# Designing a nanobody against a bacterial nuclear transport factor 2 family protein

Target sequence: MIDQRRAEDYAREWVEAWNAHDLDRIMAHYDDDVVFTSPFVAEVTGGADGTIEGAASLRPYFTAALARSPDLHFADVSVLVGASSVCLLYRTVRGLRAAEVMVVDEGRVRRVYAHYAPAAGS

Starting nanobody: QVQLQESGGGLVQAGGSLRLSCAGSGRLSDFTAVAWFRQAPGKEREFVSSIEMKYGTSVYRDSVKGRFTIARDNAANAVYLQMNSLKPEDTAVYYCAAVYFRRKKQYWGQGTQVTVSS

The predicted pose of the binder on its target:
């Protein structure tokens, strides 16, 4: 079961790692066998699947994402706690709302579902 | 301040090959990654491929997988994009970018035109 204070500490480290663009700190959060699903995987790769299996494949994808977005910055971070997962709520550099549901096992992320709201006022 | 220059573009018939080179005024192996992007007229710039300079691992846009190969040559201080089985939809200006992730710094070349005729 996930403690609220530990979830908040995790969210802080995760956001700090991303906002520092520190790929090694980012990757330290993920299990070797992580499964990562995001609409931005499809956008970056041009494929339809949006899912990456394994940290060895996730790292090159994050390299591409950081190369595409040198101004990447996550703001307004909060956390919701599930039974075996956390949901990180944040805003992207353009202010878009985001939610990332992360299934955690033994302190490492094993599954991710990333979600993004459309731009406001379109 | 690092300056990058692409070379190797040109006109080629569909099915042909080109090799693009990215050279820098500073040592490319000091960057976190080098990436290729392309932009066709009227379209947004899109990611093509990148290589992480420390580990040599690469990632490709799905539409170029199996046709394009990114490679580094640290002795020559260059990163290459080998483009095989070229298609008219590969026509674009190709840019290399060198990226320091932690410094949030990214340096771009001026671009090289690739034109694939049918």
């Amino acid at each position: 079961m996930i403690d609220q204070r530990r979830a908040e500490d995790y969210a802080r480290e995760w956001v700090e790692a991303w906002n520092a663009h520190d790929l090694d700190r980012i990757m330290a959060h993920y299990d070797d066998d992580v499964v990562f699903t995001s609409p931005f995987v499809a956008e970056v790769t041009g494929g339809a699947d949006g899912t990456i299996e394994g940290a060895a494949s996730l790292r090159p994808y994050f390299t591409a994402a950081l190369a595409r977005s040198p101004d990447l910055h996550f703001a307004d971070v909060s956390v919701l706690v599930g039974a075996s997962s956390v949901c990180l709520l944040y805003r992207t550099v353009r202010g878009l709302r985001a939610a990332e549901v992360m299934v955690v096992d033994e302190g490492r992320v094993r599954r991710v579902y990333a979600h993004y709201a459309p731009a406001a006022g379109s | 301040q690092v300056q990058l220059q692409e070379s190797g573009g040109g006109l080629v018939q569909a099915g042909g090959s080109l090799r693009l080179s990215c050279a820098g005024s500073g040592r490319l192996s000091d960057f976190t990654a080098v990436a290729w992007f392309r932009q066709a007229p009227g379209k947004e710039r899109e990611f093509v491929s990148s290589i992480e300079m420390k580990y040599g691992t690469s990632v490709y846009r799905d539409s170029v997988k199996g046709r394009f190969t990114i490679a580094r040559d640290n002795a020559a201080n260059a990163v290459y994009l080998q483009m095989n089985s070229l298609k008219p939809e590969d026509t674009a200006v190709y840019y290399c970018a060198a990226v320091y992730f932690r410094r949030k710094k990214q340096y771009w070349g001026q671009g090289t035109q690739v034109t694939v005729s049918s």

The site on the target, a nuclear transport factor 2 family protein, comprises helices and loops at Asn19 to Leu23, Glu43 to Gly47 and Arg59 to Pro70. The nanobody's CDR2 loop faces target Arg59 and Pro60, its CDR3 loop reaches from target Asn19 across to Pro70, and its framework covers target Val44 and Arg68. Numbering is sequential along each chain and follows no antibody scheme.

All structures, and every gain, loss or tie in binding, are computed rather than measured. Each mutant is built from and compared with the reference, the best design so far, which is initially the starting nanobody. All changes are in the binder.

## Mutant 1

With serine 50 to arginine and tyrosine 55 to phenylalanine, both in CDR2, predicted binding comes out far weaker than for the reference. No reliable complex emerges. Ser50 originally grazes target Thr63 and Ala64, while Tyr55 rests on target Arg59. Arginine may be too large for position 50, though its effect is not isolated.

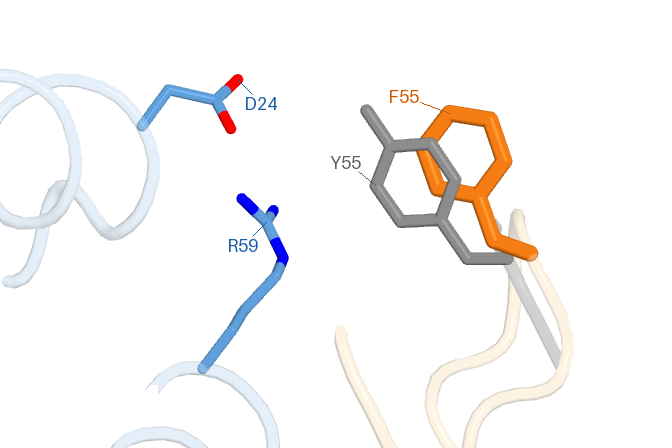
Tyrosine 55 to phenylalanine, overlaid on the reference pose, with the old side chain gray, the new one orange and target Asp24 and Arg59 blue. Throughout, dashed lines are the polar contacts of just the one model drawn; the description keeps to bonds found in a majority of the models.

## Mutant 2

If CDR2 receives glutamate 52 to aspartate and threonine 57 to serine, the nanobody is expected to bind worse. Asp52 keeps the salt bridge to target Arg59 but no longer packs against it, plausibly because it is one methylene shorter. Ser57 adds only a glancing contact with target Pro60.

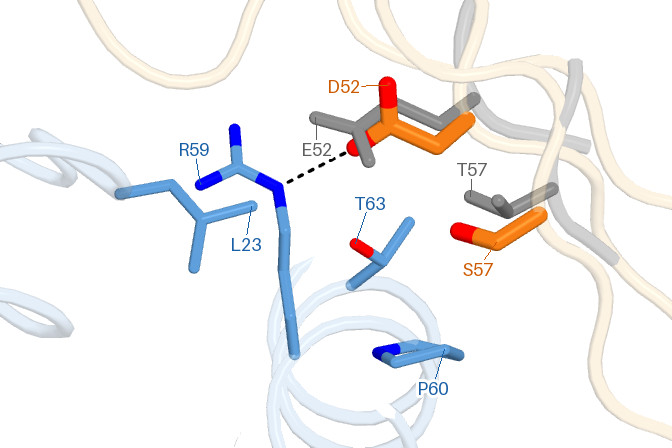
Glutamate 52 to aspartate and threonine 57 to serine, with target Arg59, Pro60 and Thr63.

## Mutant 3

This mutant carries glutamate 52 to asparagine and serine 58 to arginine. It is predicted to be a much weaker binder than the reference, and cannot be placed with confidence. Neutral asparagine cannot form the salt bridge to target Arg59, and arginine adds bulk where Ser58 skims target Pro60. Either could be responsible.

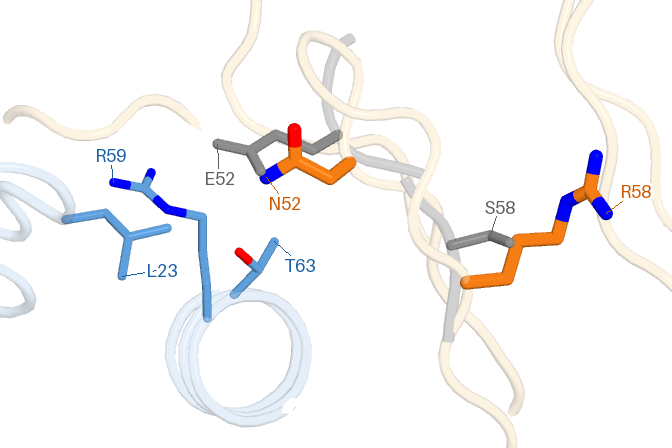
Glutamate 52 to asparagine and serine 58 to arginine, with target Leu23, Arg59 and Thr63.

## Mutant 4

When tyrosine 55 to tryptophan and lysine 104 to arginine are introduced, predicted binding declines sharply. Trp55 only brushes target Asp24 and Arg59, losing tyrosine's packing. In CDR3, Arg104 keeps lysine's hydrogen bond to the target Asn19 backbone and its contact with target His21, and binder Phe101 gains a backbone hydrogen bond to that histidine. These contacts do not explain so large a loss.

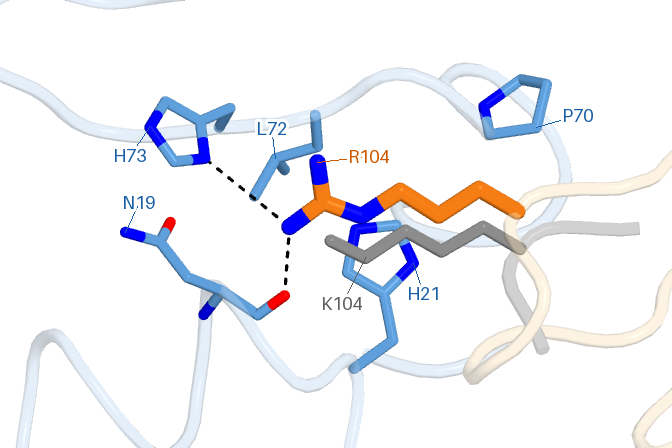
Lysine 104 to arginine, with target Asn19, His21 and Pro70.

## Mutant 5

With serine 58 to glycine and phenylalanine 101 to leucine, computed binding comes out about equal to that of the reference, which is retained. In CDR3, Phe101 lies against target His21, Thr63, Leu66 and Ala67; leucine keeps Thr63 and Leu66 and reaches target Leu23. This largely nonpolar patch apparently does not require a ring. Gly58, like serine, grazes target Pro60.

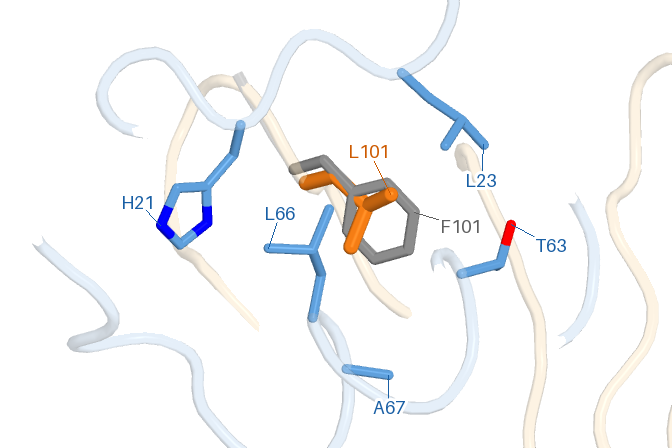
Phenylalanine 101 to leucine, with target Leu23, Thr63 and Leu66.

## Mutant 6

If CDR3 receives arginine 102 to methionine and lysine 104 to leucine, the nanobody is expected to bind far worse. Its placement becomes uncertain. The nonpolar replacements can supply neither Arg102's salt bridge to target Asp22 nor Lys104's hydrogen bond to target Asn19, which suggests that this edge needs polar partners.

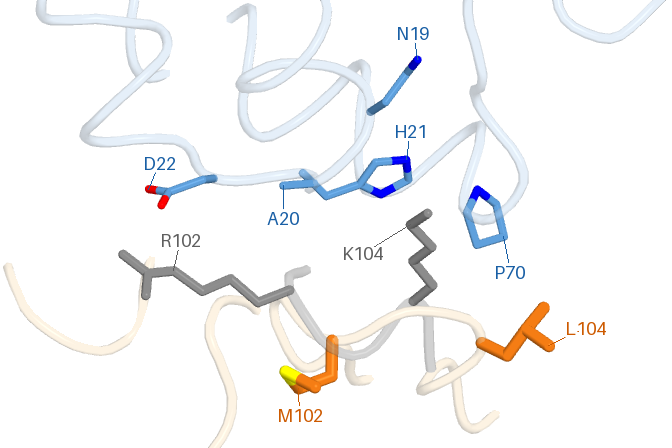
Arginine 102 to methionine and lysine 104 to leucine, overlaid on the reference pose, with target Asn19, His21 and Asp22.

## Mutant 7

Tyrosine 55 to glycine and lysine 104 to tyrosine are built into the reference. The mutant is predicted to be by far the weaker binder, with no dependable complex. Glycine removes the side chain lying on target Arg59, and a rigid tyrosine probably cannot mimic lysine's bond to target Asn19.

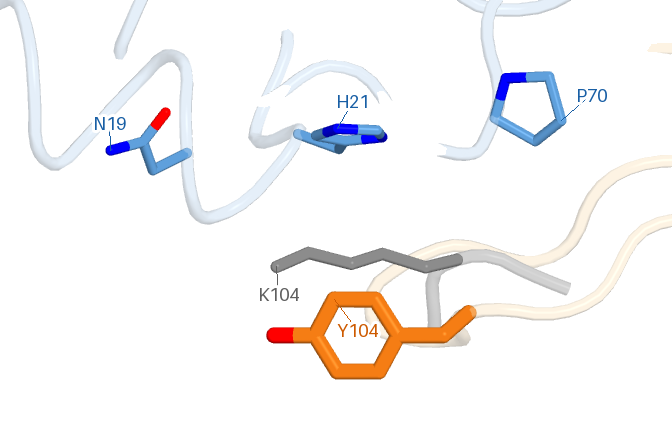
Lysine 104 to tyrosine, overlaid on the reference pose, with target Asn19, His21 and Pro70.

## Mutant 8

When alanine 35 to asparagine and phenylalanine 101 to serine are introduced, modelled binding falls steeply. No convincing arrangement is found. Ala35, in CDR1, lightly touches target Ala67, where asparagine may fit poorly. Small, polar serine probably leaves the patch around target Leu66 uncovered.

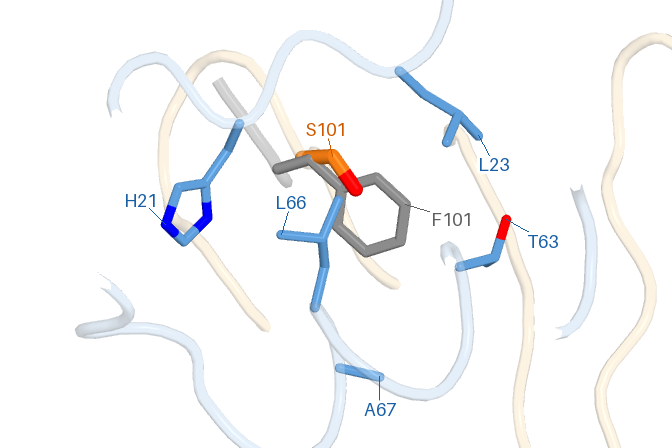
Phenylalanine 101 to serine, with target Thr63, Leu66 and Ala67.

## Mutant 9

With tyrosine 55 to glutamate and glutamine 106 to arginine, predicted binding comes out far stronger, and this mutant becomes the reference. In CDR3, Arg106 keeps glutamine's hydrogen bond to the target Ala67 backbone and its packing against target Pro70, and adds a bond to the target Arg68 backbone. Carbonyls exposed at a helix end generally welcome a positive donor. Glu55 has no steady contact, binder Glu52 keeps only its salt bridge to target Arg59, and the binder's Phe101 backbone now bonds to target His21. Arginine offers the more visible explanation, but neither change is tested alone.

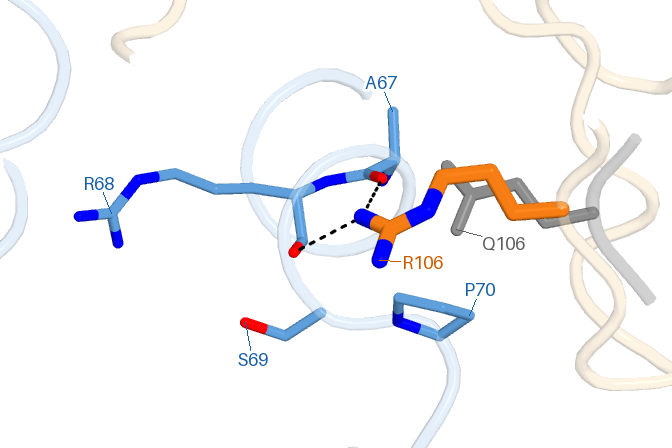
Glutamine 106 to arginine, with target Ala67, Arg68 and Pro70.

## Mutant 10

If the new reference receives serine 50 to threonine and glutamate 52 to arginine, it is expected to bind far worse. The complex is no longer well defined. Arg52 would turn the attraction to target Arg59 into repulsion, and threonine's extra methyl may crowd target Thr63 and Ala64.

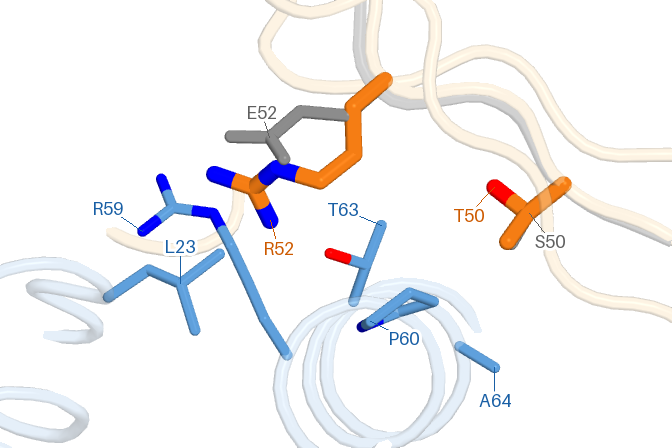
Serine 50 to threonine and glutamate 52 to arginine, overlaid on the reference pose, with target Arg59, Thr63 and Ala64.

## Mutant 11

This mutant combines glutamate 52 to valine with arginine 106 to leucine. It is computed to be much the weaker binder and lacks a trustworthy placement. Hydrocarbon side chains can replace neither the salt bridge to target Arg59 nor the hydrogen bonds to target Ala67 and Arg68, the likely cause.

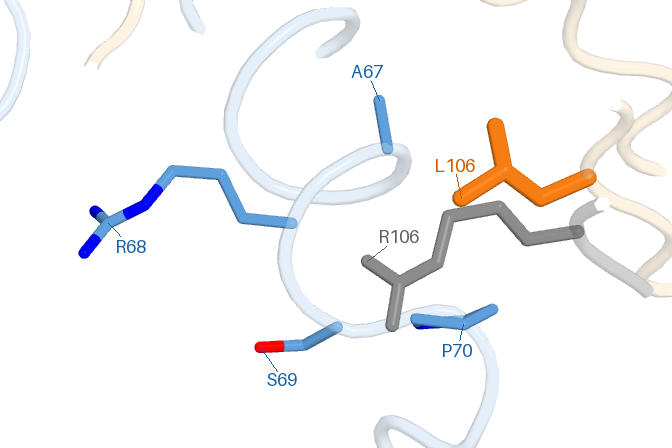
Arginine 106 to leucine, with target Ala67, Arg68 and Pro70.

## Mutant 12

When serine 58 to histidine and phenylalanine 101 to tyrosine are introduced, predicted binding declines greatly, and no clear binding mode remains. Tyrosine's hydroxyl may be costly to bury where Phe101 meets target Thr63, Leu66 and Ala67, or histidine may be too bulky beside target Pro60.

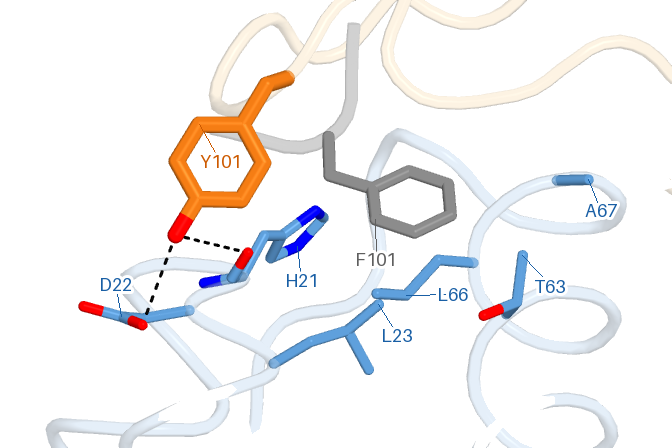
Phenylalanine 101 to tyrosine, with target Leu23, Thr63 and Leu66.

## Mutant 13

With threonine 57 to histidine and arginine 102 to histidine, computed binding comes out weaker than for the reference. His57 sits more fully on target Pro60, but His102 loses the salt bridge to target Asp22 and merely skims target Ala20 and His21. Binder Phe101 also leaves target Ala67. The lost charge pair probably outweighs the added packing.

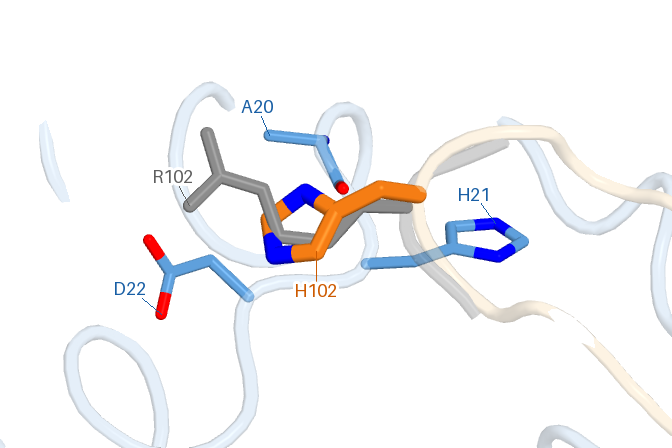
Arginine 102 to histidine, with target Ala20, His21 and Asp22.

## Mutant 14

If the changes glutamate 52 to tryptophan and lysine 104 to leucine are made, the nanobody is expected to bind much worse. It cannot be positioned reliably, presumably because the charged groups that engage target Arg59 and Asn19 are both gone.

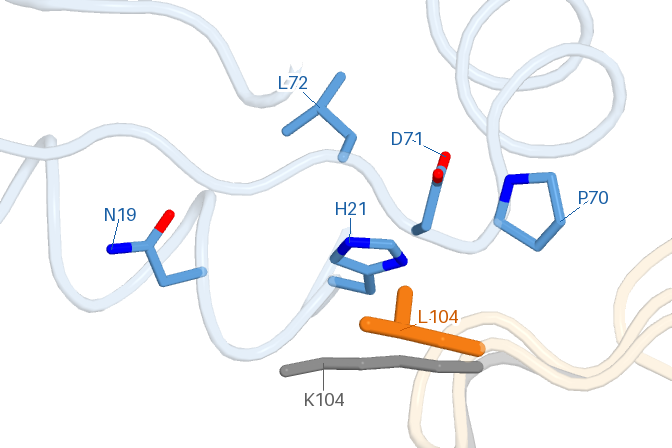
Lysine 104 to leucine, overlaid on the reference pose, with target Asn19, His21 and Pro70.

## Mutant 15

Alanine 35 to arginine and serine 58 to tyrosine are built into the reference. The result is a far weaker predicted binder with no settled orientation. The original small residues only graze target Ala67 and Pro60, respectively, but light contact need not mean spare room, and the large replacements may clash.

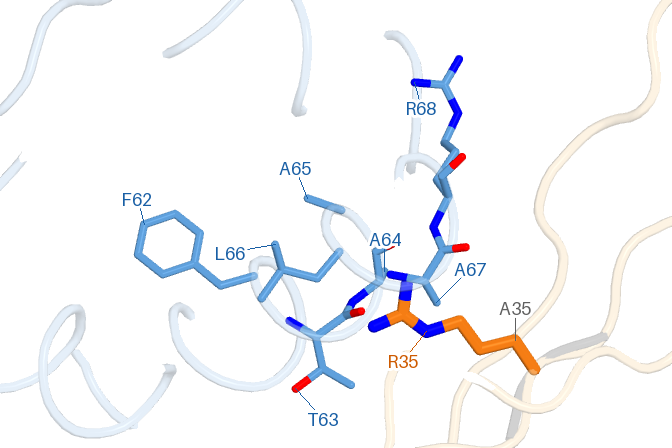
Alanine 35 to arginine, overlaid on the reference pose, with target Phe62 through Arg68.

## Mutant 16

When valine 59 to isoleucine and phenylalanine 101 to valine are introduced, predicted binding holds roughly steady, and the reference stays. In CDR2, Ile59 keeps target Pro60 and adds target Tyr61. Val101 retains the backbone bond to target His21 and contact with target Leu66, trading Thr63 and Ala67 for Leu23. Binder Glu52 gains packing against target Arg59 and Pro60 and a hydrogen bond to target Thr63. Gains and losses may cancel.

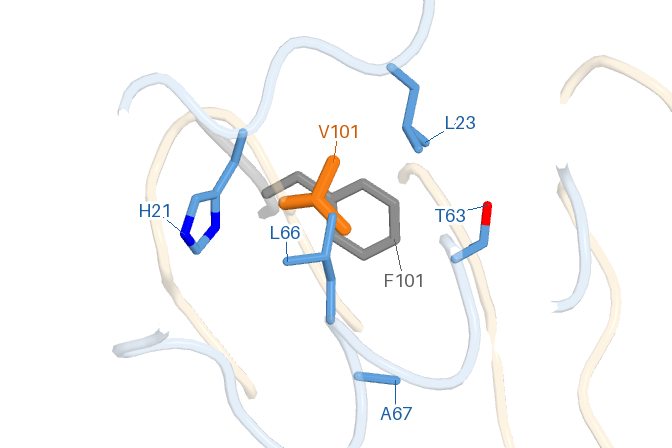
Phenylalanine 101 to valine, with target His21, Leu23 and Leu66.

## Mutant 17

With threonine 32 to aspartate in CDR1 and tyrosine 100 to arginine in CDR3, modelled binding comes out stronger, making this the reference. Neither position contacts the target steadily, before or after. Elsewhere, binder Phe47 gains packing against target Arg68, and binder Phe101 exchanges target Ala67 for Leu23. The benefit may be indirect, and the contacts do not establish its cause.

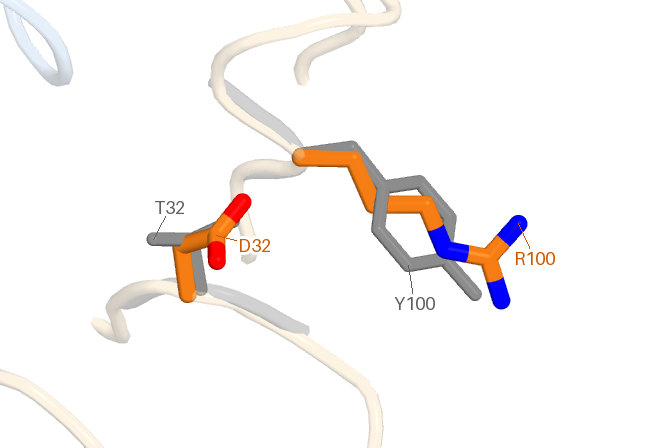
Threonine 32 to aspartate and tyrosine 100 to arginine, with no target residue close enough to draw.

## Mutant 18

If this reference receives phenylalanine 101 to tyrosine and lysine 104 to tyrosine, it is expected to bind far worse. No credible complex results, as with each earlier mutant containing either change. A hydroxyl probably suits target Leu23 and Leu66 poorly, and the amine that bonds to target Asn19 is lost.

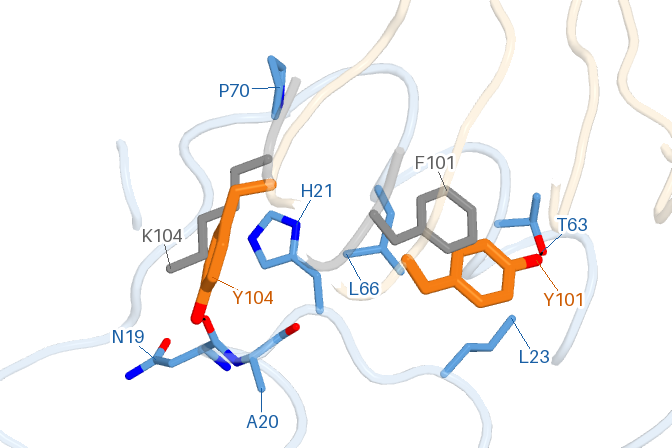
Phenylalanine 101 and lysine 104 each changed to tyrosine, with target Asn19, His21, Leu23 and Leu66.

## Mutant 19

This mutant carries glutamate 52 to aspartate and arginine 106 to lysine. It is predicted to be a weaker binder than the reference. Lys106 preserves arginine's contacts with target Ala67, Arg68 and Pro70. Asp52 leaves target Arg59 to pack against and hydrogen bond with target Thr63, while binder Glu55 takes over the salt bridge. Mutant 2 also points to the shorter acid as a liability, although lysine may contribute.

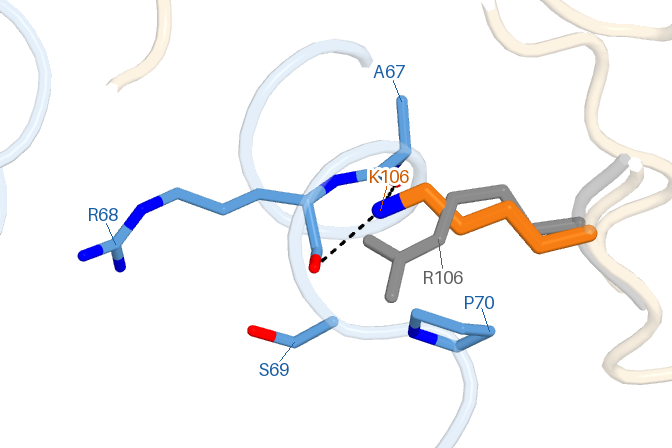
Arginine 106 to lysine, with target Ala67, Arg68 and Pro70.

## The resulting design

Mutant 17 is the best overall and is predicted to bind far better than the starting nanobody. It carries threonine 32 to aspartate, tyrosine 55 to glutamate, tyrosine 100 to arginine and glutamine 106 to arginine.

Final sequence: QVQLQESGGGLVQAGGSLRLSCAGSGRLSDFDAVAWFRQAPGKEREFVSSIEMKEGTSVYRDSVKGRFTIARDNAANAVYLQMNSLKPEDTAVYYCAAVRFRRKKRYWGQGTQVTVSS

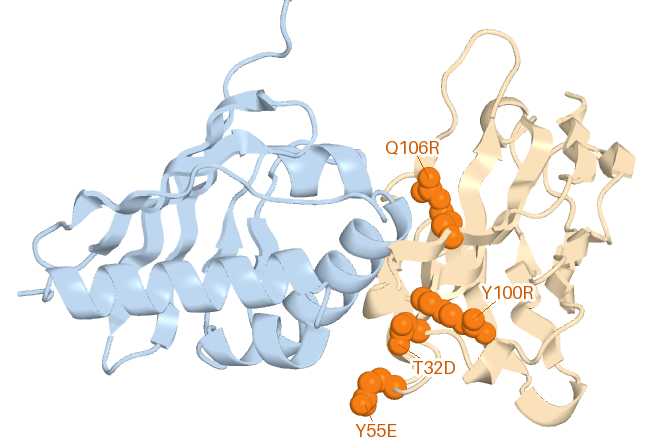
The final complex, with the target pale blue, the binder pale orange and side chains that differ from the start as orange spheres.

## What this target wants from a binder

The predictions favor a nonpolar center bordered by charged side chains. Binder Phe101 covers target Leu23, Thr63 and Leu66, and leucine or valine appears tolerable there. Binder Val59 meets target Pro60, as can isoleucine. Binder Phe37, Phe47, Asp62 and Val99 complete the surface around target Val44, Thr45, Ala67 and Arg68, but are never varied.

At the border, the favored binder residues are Glu52 for target Arg59, Arg102 for target Asp22, Lys104 for the target Asn19 backbone, and Arg106 for the backbone of target Ala67 and Arg68. Binder Asp32, Glu55 and Arg100 accompany predicted gains without steady contacts of their own.

Because the changes come in pairs, individual preferences remain inferences. With that caution, the predictions argue against shortening, neutralizing or reversing the acid at 52, placing a hydroxyl at 101, replacing Arg102 or Lys104, making 106 nonpolar, and enlarging the small residues at 35, 50 and 58.